# Antibody mutations at the interface with a Flavobacteriia cytosolic protein

The target is a cytosolic protein from Flavobacteriia.

Target sequence: MFKKFFKTNDSDKEIKNVPALSWKPLQSEAQLEDIKAQSNVRLQIIYKHSSSCGISSMVLRQLEKSLIEFNGRADFYFLDLLSFRSVSNEVASRFQVLHQSPQLILLKNDTVVAHDSHYDLLQLPIEKYL

Starting antibody Fv, numbered sequentially along each chain: VH: EVQLLESGGGLVQPGGSLRLSCAASGFTFDISWMAWVRQAPGKGLEWVSRIDFYTNIIHYADSVKGRFTISRDNSKNTLYLQMNSLRAEDTAVYYCAGSHVIQEITEGGLKITSKTHWGQGTLVTVSS VL: DIQMTQSPSSLSASVGDRVTITCRASQSIDDDLAWYQQKPGKAPKLLIYKASNLQTGVPSRFSGSGSGTEFSLTISGLQPDDFATYYCQQDYTIPLTFGQGTKVEIK

A model of the two together, with the target as the first chain:
Amino acid sequence: MFKKFFKTNDSDKEIKNVPALSWKPLQSEAQLEDIKAQSNVRLQIIYKHSSSCGISSMVLRQLEKSLIEFNGRADFYFLDLLSFRSVSNEVASRFQVLHQSPQLILLKNDTVVAHDSHYDLLQLPIEKYL
Amino acid sequence: EVQLLESGGGLVQPGGSLRLSCAASGFTFDISWMAWVRQAPGKGLEWVSRIDFYTNIIHYADSVKGRFTISRDNSKNTLYLQMNSLRAEDTAVYYCAGSHVIQEITEGGLKITSKTHWGQGTLVTVSS
Amino acid sequence: DIQMTQSPSSLSASVGDRVTITCRASQSIDDDLAWYQQKPGKAPKLLIYKASNLQTGVPSRFSGSGSGTEFSLTISGLQPDDFATYYCQQDYTIPLTFGQGTKVEIK
Repeated sequence: MFKKFFKTNDSDKEIKNVPALSWKPLQSEAQLEDIKAQSNVRLQIIYKHSSSCGISSMVLRQLEKSLIEFNGRADFYFLDLLSFRSVSNEVASRFQVLHQSPQLILLKNDTVVAHDSHYDLLQLPIEKYL
Repeated sequence: EVQLLESGGGLVQPGGSLRLSCAASGFTFDISWMAWVRQAPGKGLEWVSRIDFYTNIIHYADSVKGRFTISRDNSKNTLYLQMNSLRAEDTAVYYCAGSHVIQEITEGGLKITSKTHWGQGTLVTVSS
Repeated sequence: DIQMTQSPSSLSASVGDRVTITCRASQSIDDDLAWYQQKPGKAPKLLIYKASNLQTGVPSRFSGSGSGTEFSLTISGLQPDDFATYYCQQDYTIPLTFGQGTKVEIK
């Protein structure tokens, strides 16, 4: 399921001239150790996606537009809440961030440096944390 | 006006196939999640499948996984459900549902809301 | 799978009554619960999303409350248009599941 999503988003053959954002799927609790370690190399961004929230499509579209300029300078993880609820719970527990949906969480140097949720997550100043 | 119009239902033998369509109009289809929900005669609602907006994340109920395929064609504003290996238990009215995302510019800025819409349904009968 | 259990299965009420329908989840679903109204021969209509948020265009006599495992839908001042079957649905995790329904009938 996620493979089809990422194949579509990774396509350079889309009609639009804007490059697609390279999402990595977050589907296991084991990945969280790798993400934490990589936060010492470059900014790690976790997006909790809520398919059931009516505004999620607009939030995601706007978020992708704002993040595209940071390709290669941060790693972007996509967490589908409906399929991977236990991973979402571990993110909240391990990183001490109260769960919200949709939610954006930024990790750098083993710590959460910013997070926000719902429509407000679009206002996070990503460049500040690079 | 938002409209969702299902078609493709009918009578089919067990083991047969049907393809349902849902024609959508009056909203921006490619930013809307879409779903199929069914209701057996005289019974409650059962979720069948959901396809997310342009991300194309797909989920199925366990009862249909491997037999049903949801898809969408954003150029035609149409949702599909391919139903294979049909069983008597699949007899139901099949509803198309989806979100209508509404954007409004207010004095406080951009306001985004949504409304869930449903079609009138199409009957699938699986009987020998 | 998360089972959603509605109570009561049916009730009889008069115009003007206050009615409350409950929905219990077999495990916590946070506030990821919706309420639907369905009239005979018609498609369901969304009333409440995220446990307590009124869908645009739904009368204010409908209200929802709860979180975790216990939820309720209240109709204050029942109207003739409100005689229908009501379903709760969790959208916390797949498979998305509905309650068995509650039929509200005229007394």

All structures and effects on binding are computed predictions that only experiments could confirm.

## The interface rim and the M58 patch

The first candidate changes heavy I to K at position 58 and L to T at 110, and is predicted to be tolerated. Neither side chain at heavy 58 engages the target, and heavy L110 gives up only a glancing contact with target Y119. Heavy D30 also loses its salt bridge to target R61, apparently without cost. Only improvements are carried forward, so the starting design remains the baseline.

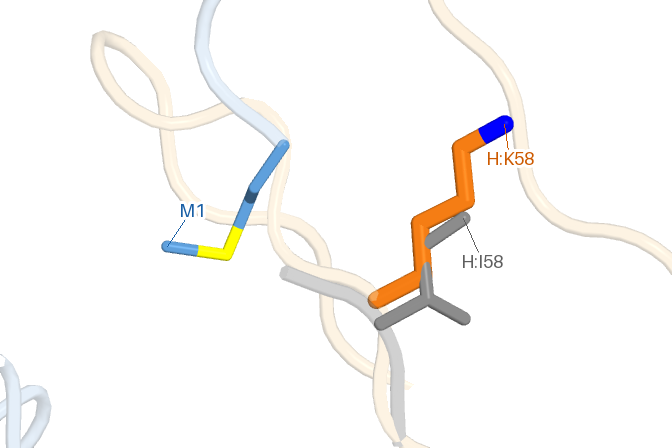
Heavy I to K at position 58 is shown with target M1, with the old side chain gray, the new one orange and the target blue. Only one of the repeated predictions is pictured each time, with dashes for its possible hydrogen bonds; the description keeps to bonds found in a majority of the models.

Changing heavy I to G at both 31 and 112 is also predicted to be neutral. Heavy I31 had packed against target M58 and hydrogen-bonded through its backbone to S57, while heavy I112 covered target I55, M58 and Y119. The glycines shed this packing, although the heavy G112 backbone bonds to target Y119. These hydrophobic side chains appear dispensable.

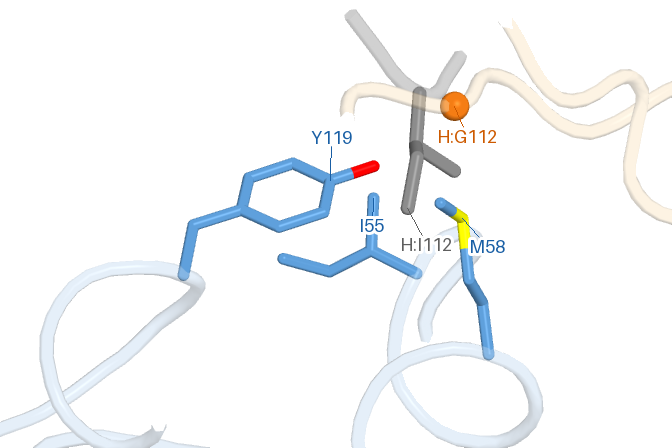
Heavy I to G at position 112 is shown with target I55, M58 and Y119.

Heavy L to V at position 110, with light T to L at 93, is predicted to be tolerated. Heavy V110 makes no lasting contact. Light T93 had hydrogen-bonded to the backbone of target L82, whereas leucine, lacking a hydroxyl, merely brushes that loop. The bond seems to contribute little.

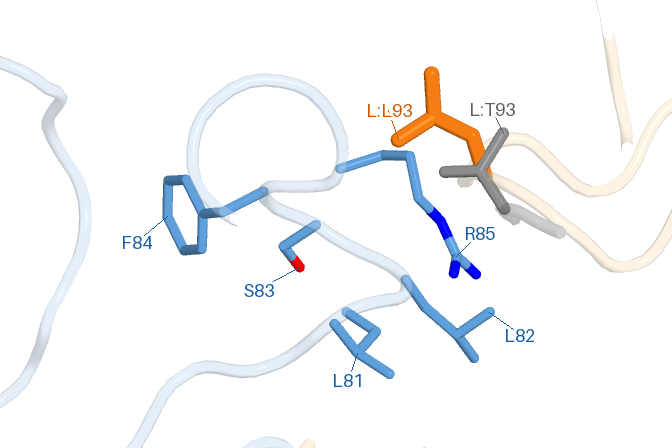
Light T to L at position 93 is shown with target L81 through R85.

## Heavy CDR2 and its surroundings

Heavy Y to F at position 54, with light K to R at 50, is predicted to be damaging. Either residue at light 50 only grazes target S101. Heavy Y54, however, had hydrogen-bonded to target E64 and the R61 backbone. Phenylalanine instead settles against target S57, L60 and F78, the antibody shifts, and heavy F53 loses much of its packing. The missing hydroxyl is the likelier cause.

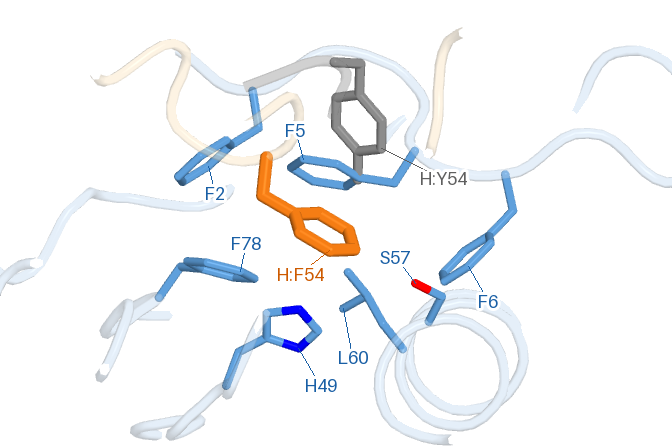
Heavy Y to F at position 54 is shown with target S57, L60 and F78, with the old binder overlaid on the new pose.

Severe damage is predicted for heavy Y to F at position 54, I to V at 112 and S to R at 114. The antibody cannot be placed reliably, so its new contacts are unknown. Beyond the lost hydroxyl, arginine may crowd the spot where heavy S114 lay against target G54.

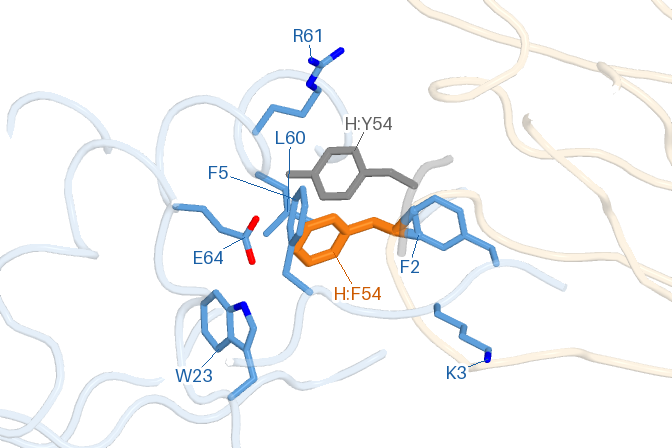
Heavy Y to F at position 54 is shown with target L60, R61 and E64.

The next candidate combines heavy T to L at position 55, heavy I to K at 112 and light T to N at 93, and is predicted to be damaging. Heavy 55, previously skimming target F5 and L60, now reaches W23 and F78. Heavy K112 retains packing only with target Y119, and light N93 loses the bond to target L82. Since heavy 112 and light 93 accepted earlier mutations, the larger leucine may drive the accompanying shift, which breaks heavy F53's packing with target H49 and S56.

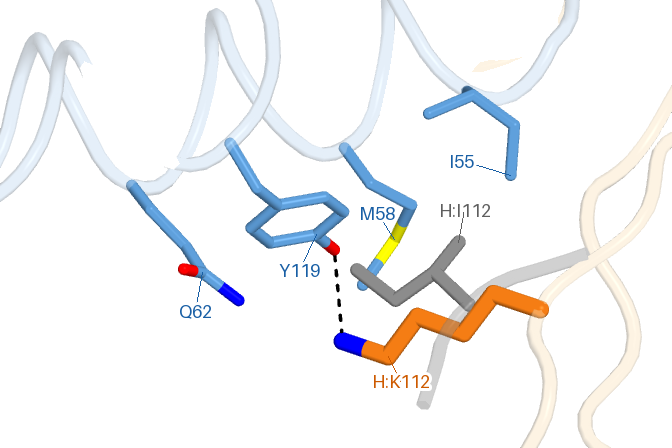
Heavy I to K at position 112 is shown with target I55, M58, Q62 and Y119.

Heavy D to N at position 52, with light Y to V at 92, is predicted to be severely damaging. Heavy D52 had hydrogen-bonded to target H49, and light Y92 lay against target R85 while bonding to it through the backbone. No dependable arrangement emerges. Losing either a carboxylate beside histidine or an aromatic ring beside arginine could be responsible.

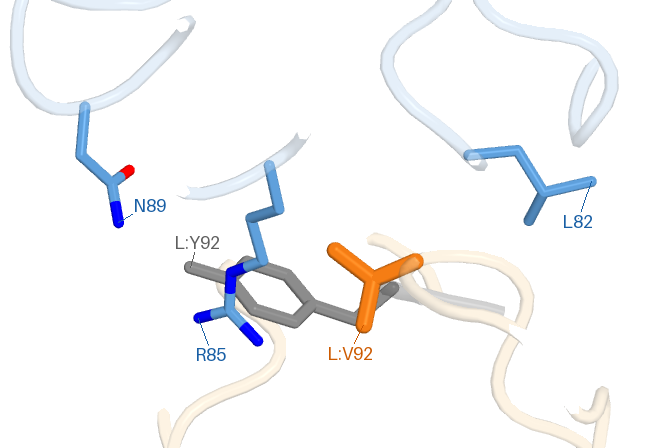
Light Y to V at position 92 is shown with target L82, R85 and N89.

For heavy R to W at position 50 and H to S at 59, the prediction is again severe damage. Heavy R50 had bonded to the backbone of target S51, and heavy H59 to target D80 and S83. The new complex is too uncertain to interpret, but tryptophan may fit this polar site poorly, and serine may fall short of histidine's partners.

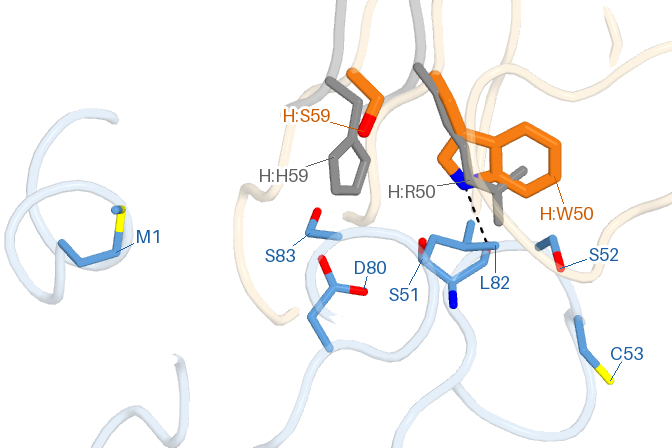
Heavy R to W at position 50 and H to S at 59 are shown with target S51, S52, D80 and S83.

## Across the heavy-chain loops

Heavy I to L at position 31, H to Q at 100 and Q to L at 103 are together predicted to be tolerated. Heavy 31 gives up target M58, while heavy L103 gains packing on target F6 and M58, perhaps compensating. Heavy 100 stays unengaged. As the antibody shifts, heavy D52 trades target H49 for S57, suggesting that its hydrogen-bond partner can vary.

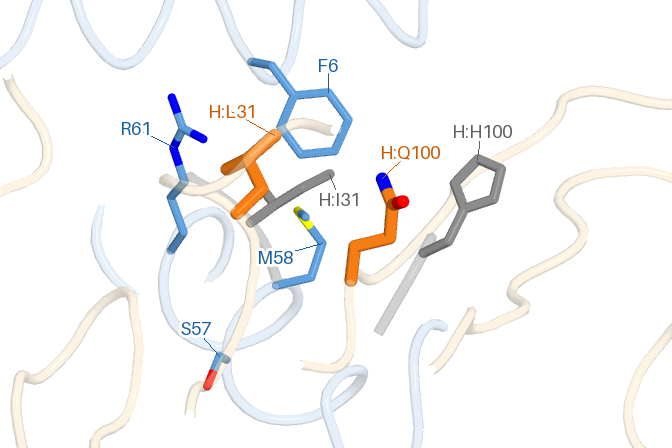
Heavy I to L at position 31 and H to Q at 100 are shown with target F6, S57, M58 and R61.

A candidate with heavy D to N at position 52, Y to Q at 54 and T to F at 113 is predicted to be severely damaging. Heavy T113 had no stable contact, and no trustworthy placement results. Suspicion falls on heavy 52 and 54, where amides may substitute poorly in the bonds to target H49 and E64.

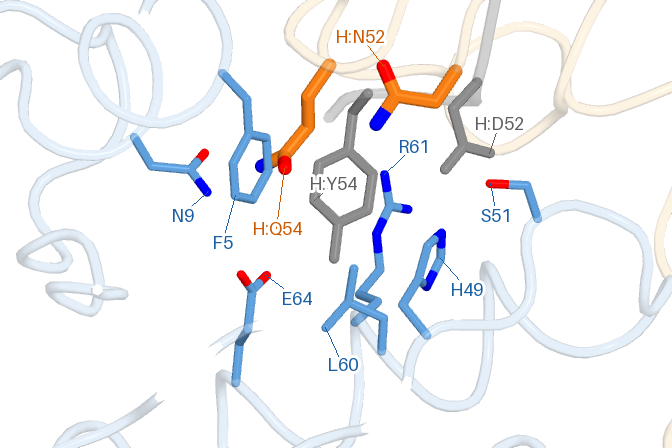
Heavy Y to Q at position 54 and D to N at 52 are overlaid on the earlier pose, with target H49, S51, R61 and E64.

Heavy T to V at position 55, G to E at 108 and G to S at 109 are predicted to be advantageous, and become part of the baseline. None of the new residues holds a steady target contact in this model, and heavy Y54 loses its bond to the target R61 backbone, so contacts do not explain the gain. Replacing glycines might stiffen heavy CDR3.

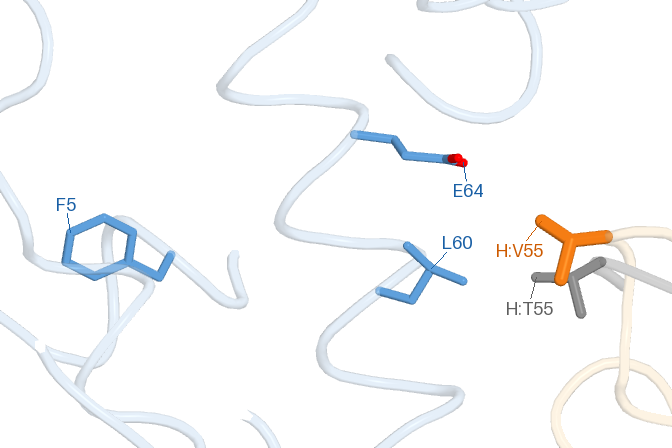
Heavy T to V at position 55 is shown with target F5, L60 and E64.

Adding heavy S to N at position 32 and I to Y at 102 brings a further predicted advantage, and both mutations are kept. Heavy S32 had no stable partner, but with the antibody repositioned, the longer asparagine hydrogen-bonds to target S57 and the G54 backbone. These bonds plausibly explain the gain, although heavy Y102, which stays off the target, could help indirectly.

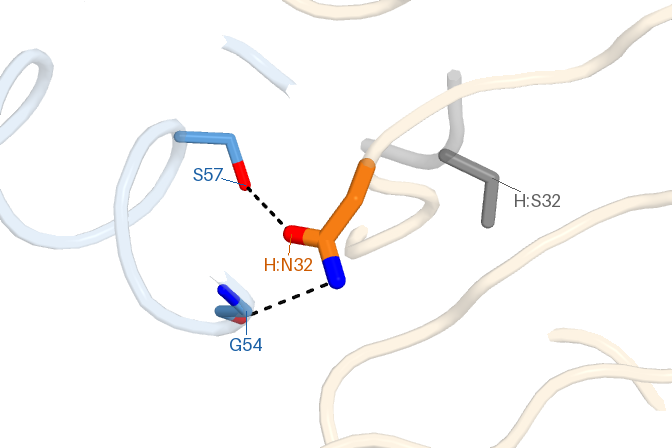
Heavy S to N at position 32 is shown with target G54 and S57.

Against this baseline, heavy D to Y at position 30 with S to R at 114 is predicted to be damaging. Heavy Y30 replaces the salt bridge with packing on target T8, S57, M58 and R61, while heavy R114 still meets target G54. The salt bridge was expendable earlier, so likelier causes are arginine's bulk or the accompanying loss of heavy Y54's bond to target E64.

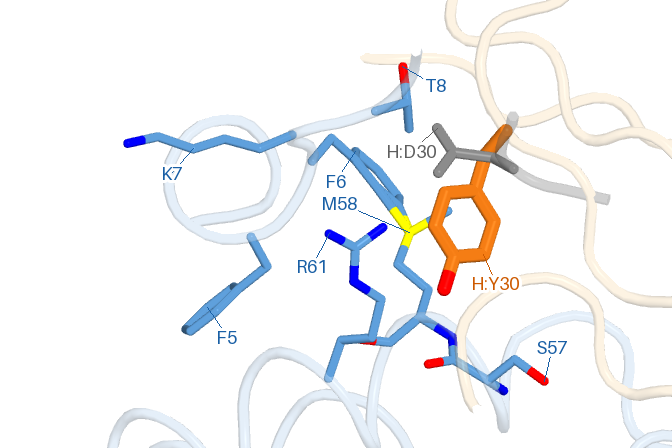
Heavy D to Y at position 30 is shown with target T8, S57, M58 and R61.

Heavy T to W at position 28 and H to N at 59 are predicted to be tolerated, leaving the baseline unchanged. Heavy 28 loses only a faint contact with target K7. In a shifted complex, heavy N59 releases target D80 and L82 but still bonds to S83, which may suffice.

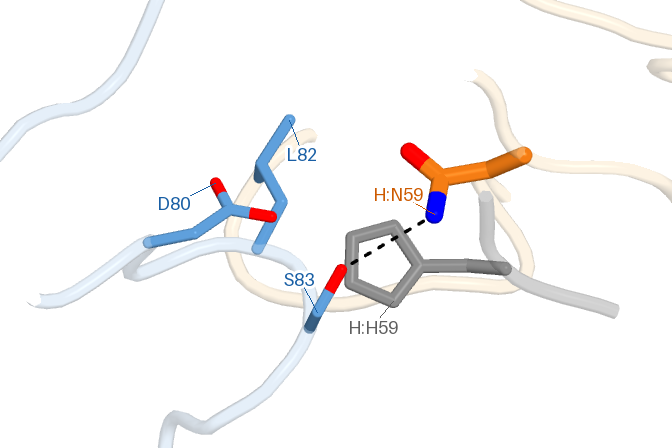
Heavy H to N at position 59 is shown with target D80, L82 and S83.

Damage is predicted when heavy N to A at position 32 accompanies H to S at 100. Alanine cannot make the side-chain bonds to target G54 and S57, and the antibody moves. Heavy 100 engages nothing before or after, which strengthens the case for heavy N32 without isolating it.

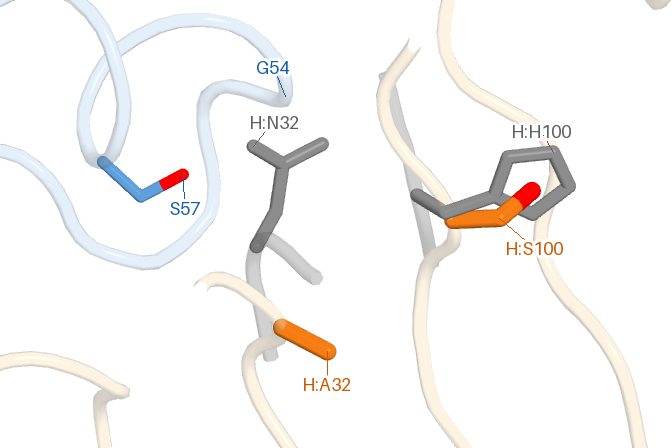
Heavy N to A at position 32 and H to S at 100 are shown with target G54 and S57.

Heavy V to G at position 101, Q to D at 103 and I to G at 112 are predicted to be neutral, and are not kept. Heavy 101 loses marginal contacts, heavy D103 grazes target M58 and R61, and heavy 112 again surrenders its hydrophobic packing. The antibody resettles, with heavy N32 bonding to the target backbone at S51 instead of G54.

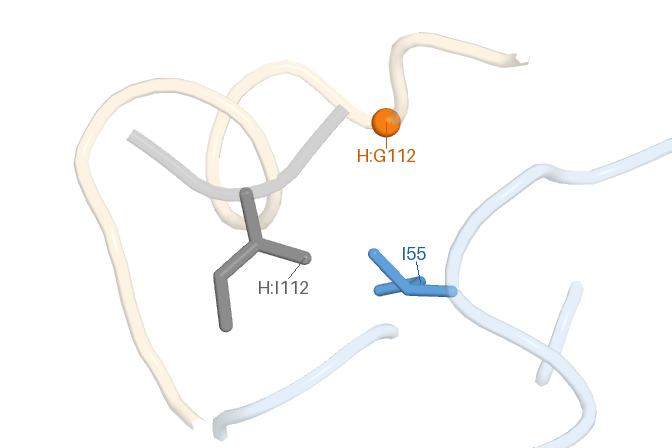
Heavy I to G at position 112 is shown with target I55, with the old binder overlaid on the new pose.

## The whole interface

The best design carries heavy S to N at position 32, T to V at 55, I to Y at 102, G to E at 108 and G to S at 109. Together they are predicted to be strongly advantageous over the start, with moderate confidence in the modelled interface.

Final sequence: VH: EVQLLESGGGLVQPGGSLRLSCAASGFTFDINWMAWVRQAPGKGLEWVSRIDFYVNIIHYADSVKGRFTISRDNSKNTLYLQMNSLRAEDTAVYYCAGSHVYQEITEESLKITSKTHWGQGTLVTVSS VL: DIQMTQSPSSLSASVGDRVTITCRASQSIDDDLAWYQQKPGKAPKLLIYKASNLQTGVPSRFSGSGSGTEFSLTISGLQPDDFATYYCQQDYTIPLTFGQGTKVEIK

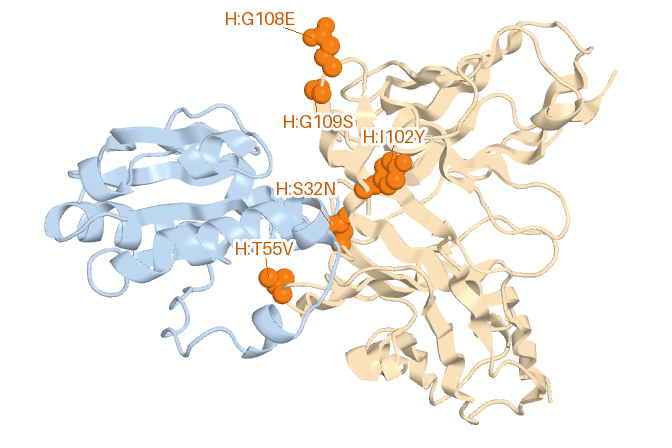
The final complex shows the target in pale blue, the binder in pale orange and the mutated side chains as orange spheres.

The predictions favor a polar network: heavy N32 bonding near target G54 and S57, basic heavy R50 beside target S51 and S52, acidic heavy D52 near target H49, and heavy Y54 offering its hydroxyl to target E64. Heavy 59 accepts histidine or asparagine as a partner for target S83. Light Y92 against target R85 and light I94 against target L82 and S83 remain in the best design.

Hydrophobic bulk at heavy 31 and 112 appears optional. The predictions discourage removing the heavy 52 charge or heavy 54 hydroxyl, shrinking heavy N32 or light Y92, and introducing heavy Y30, W50, L55, S59 or R114. Because every candidate combines mutations, each of these preferences remains an inference.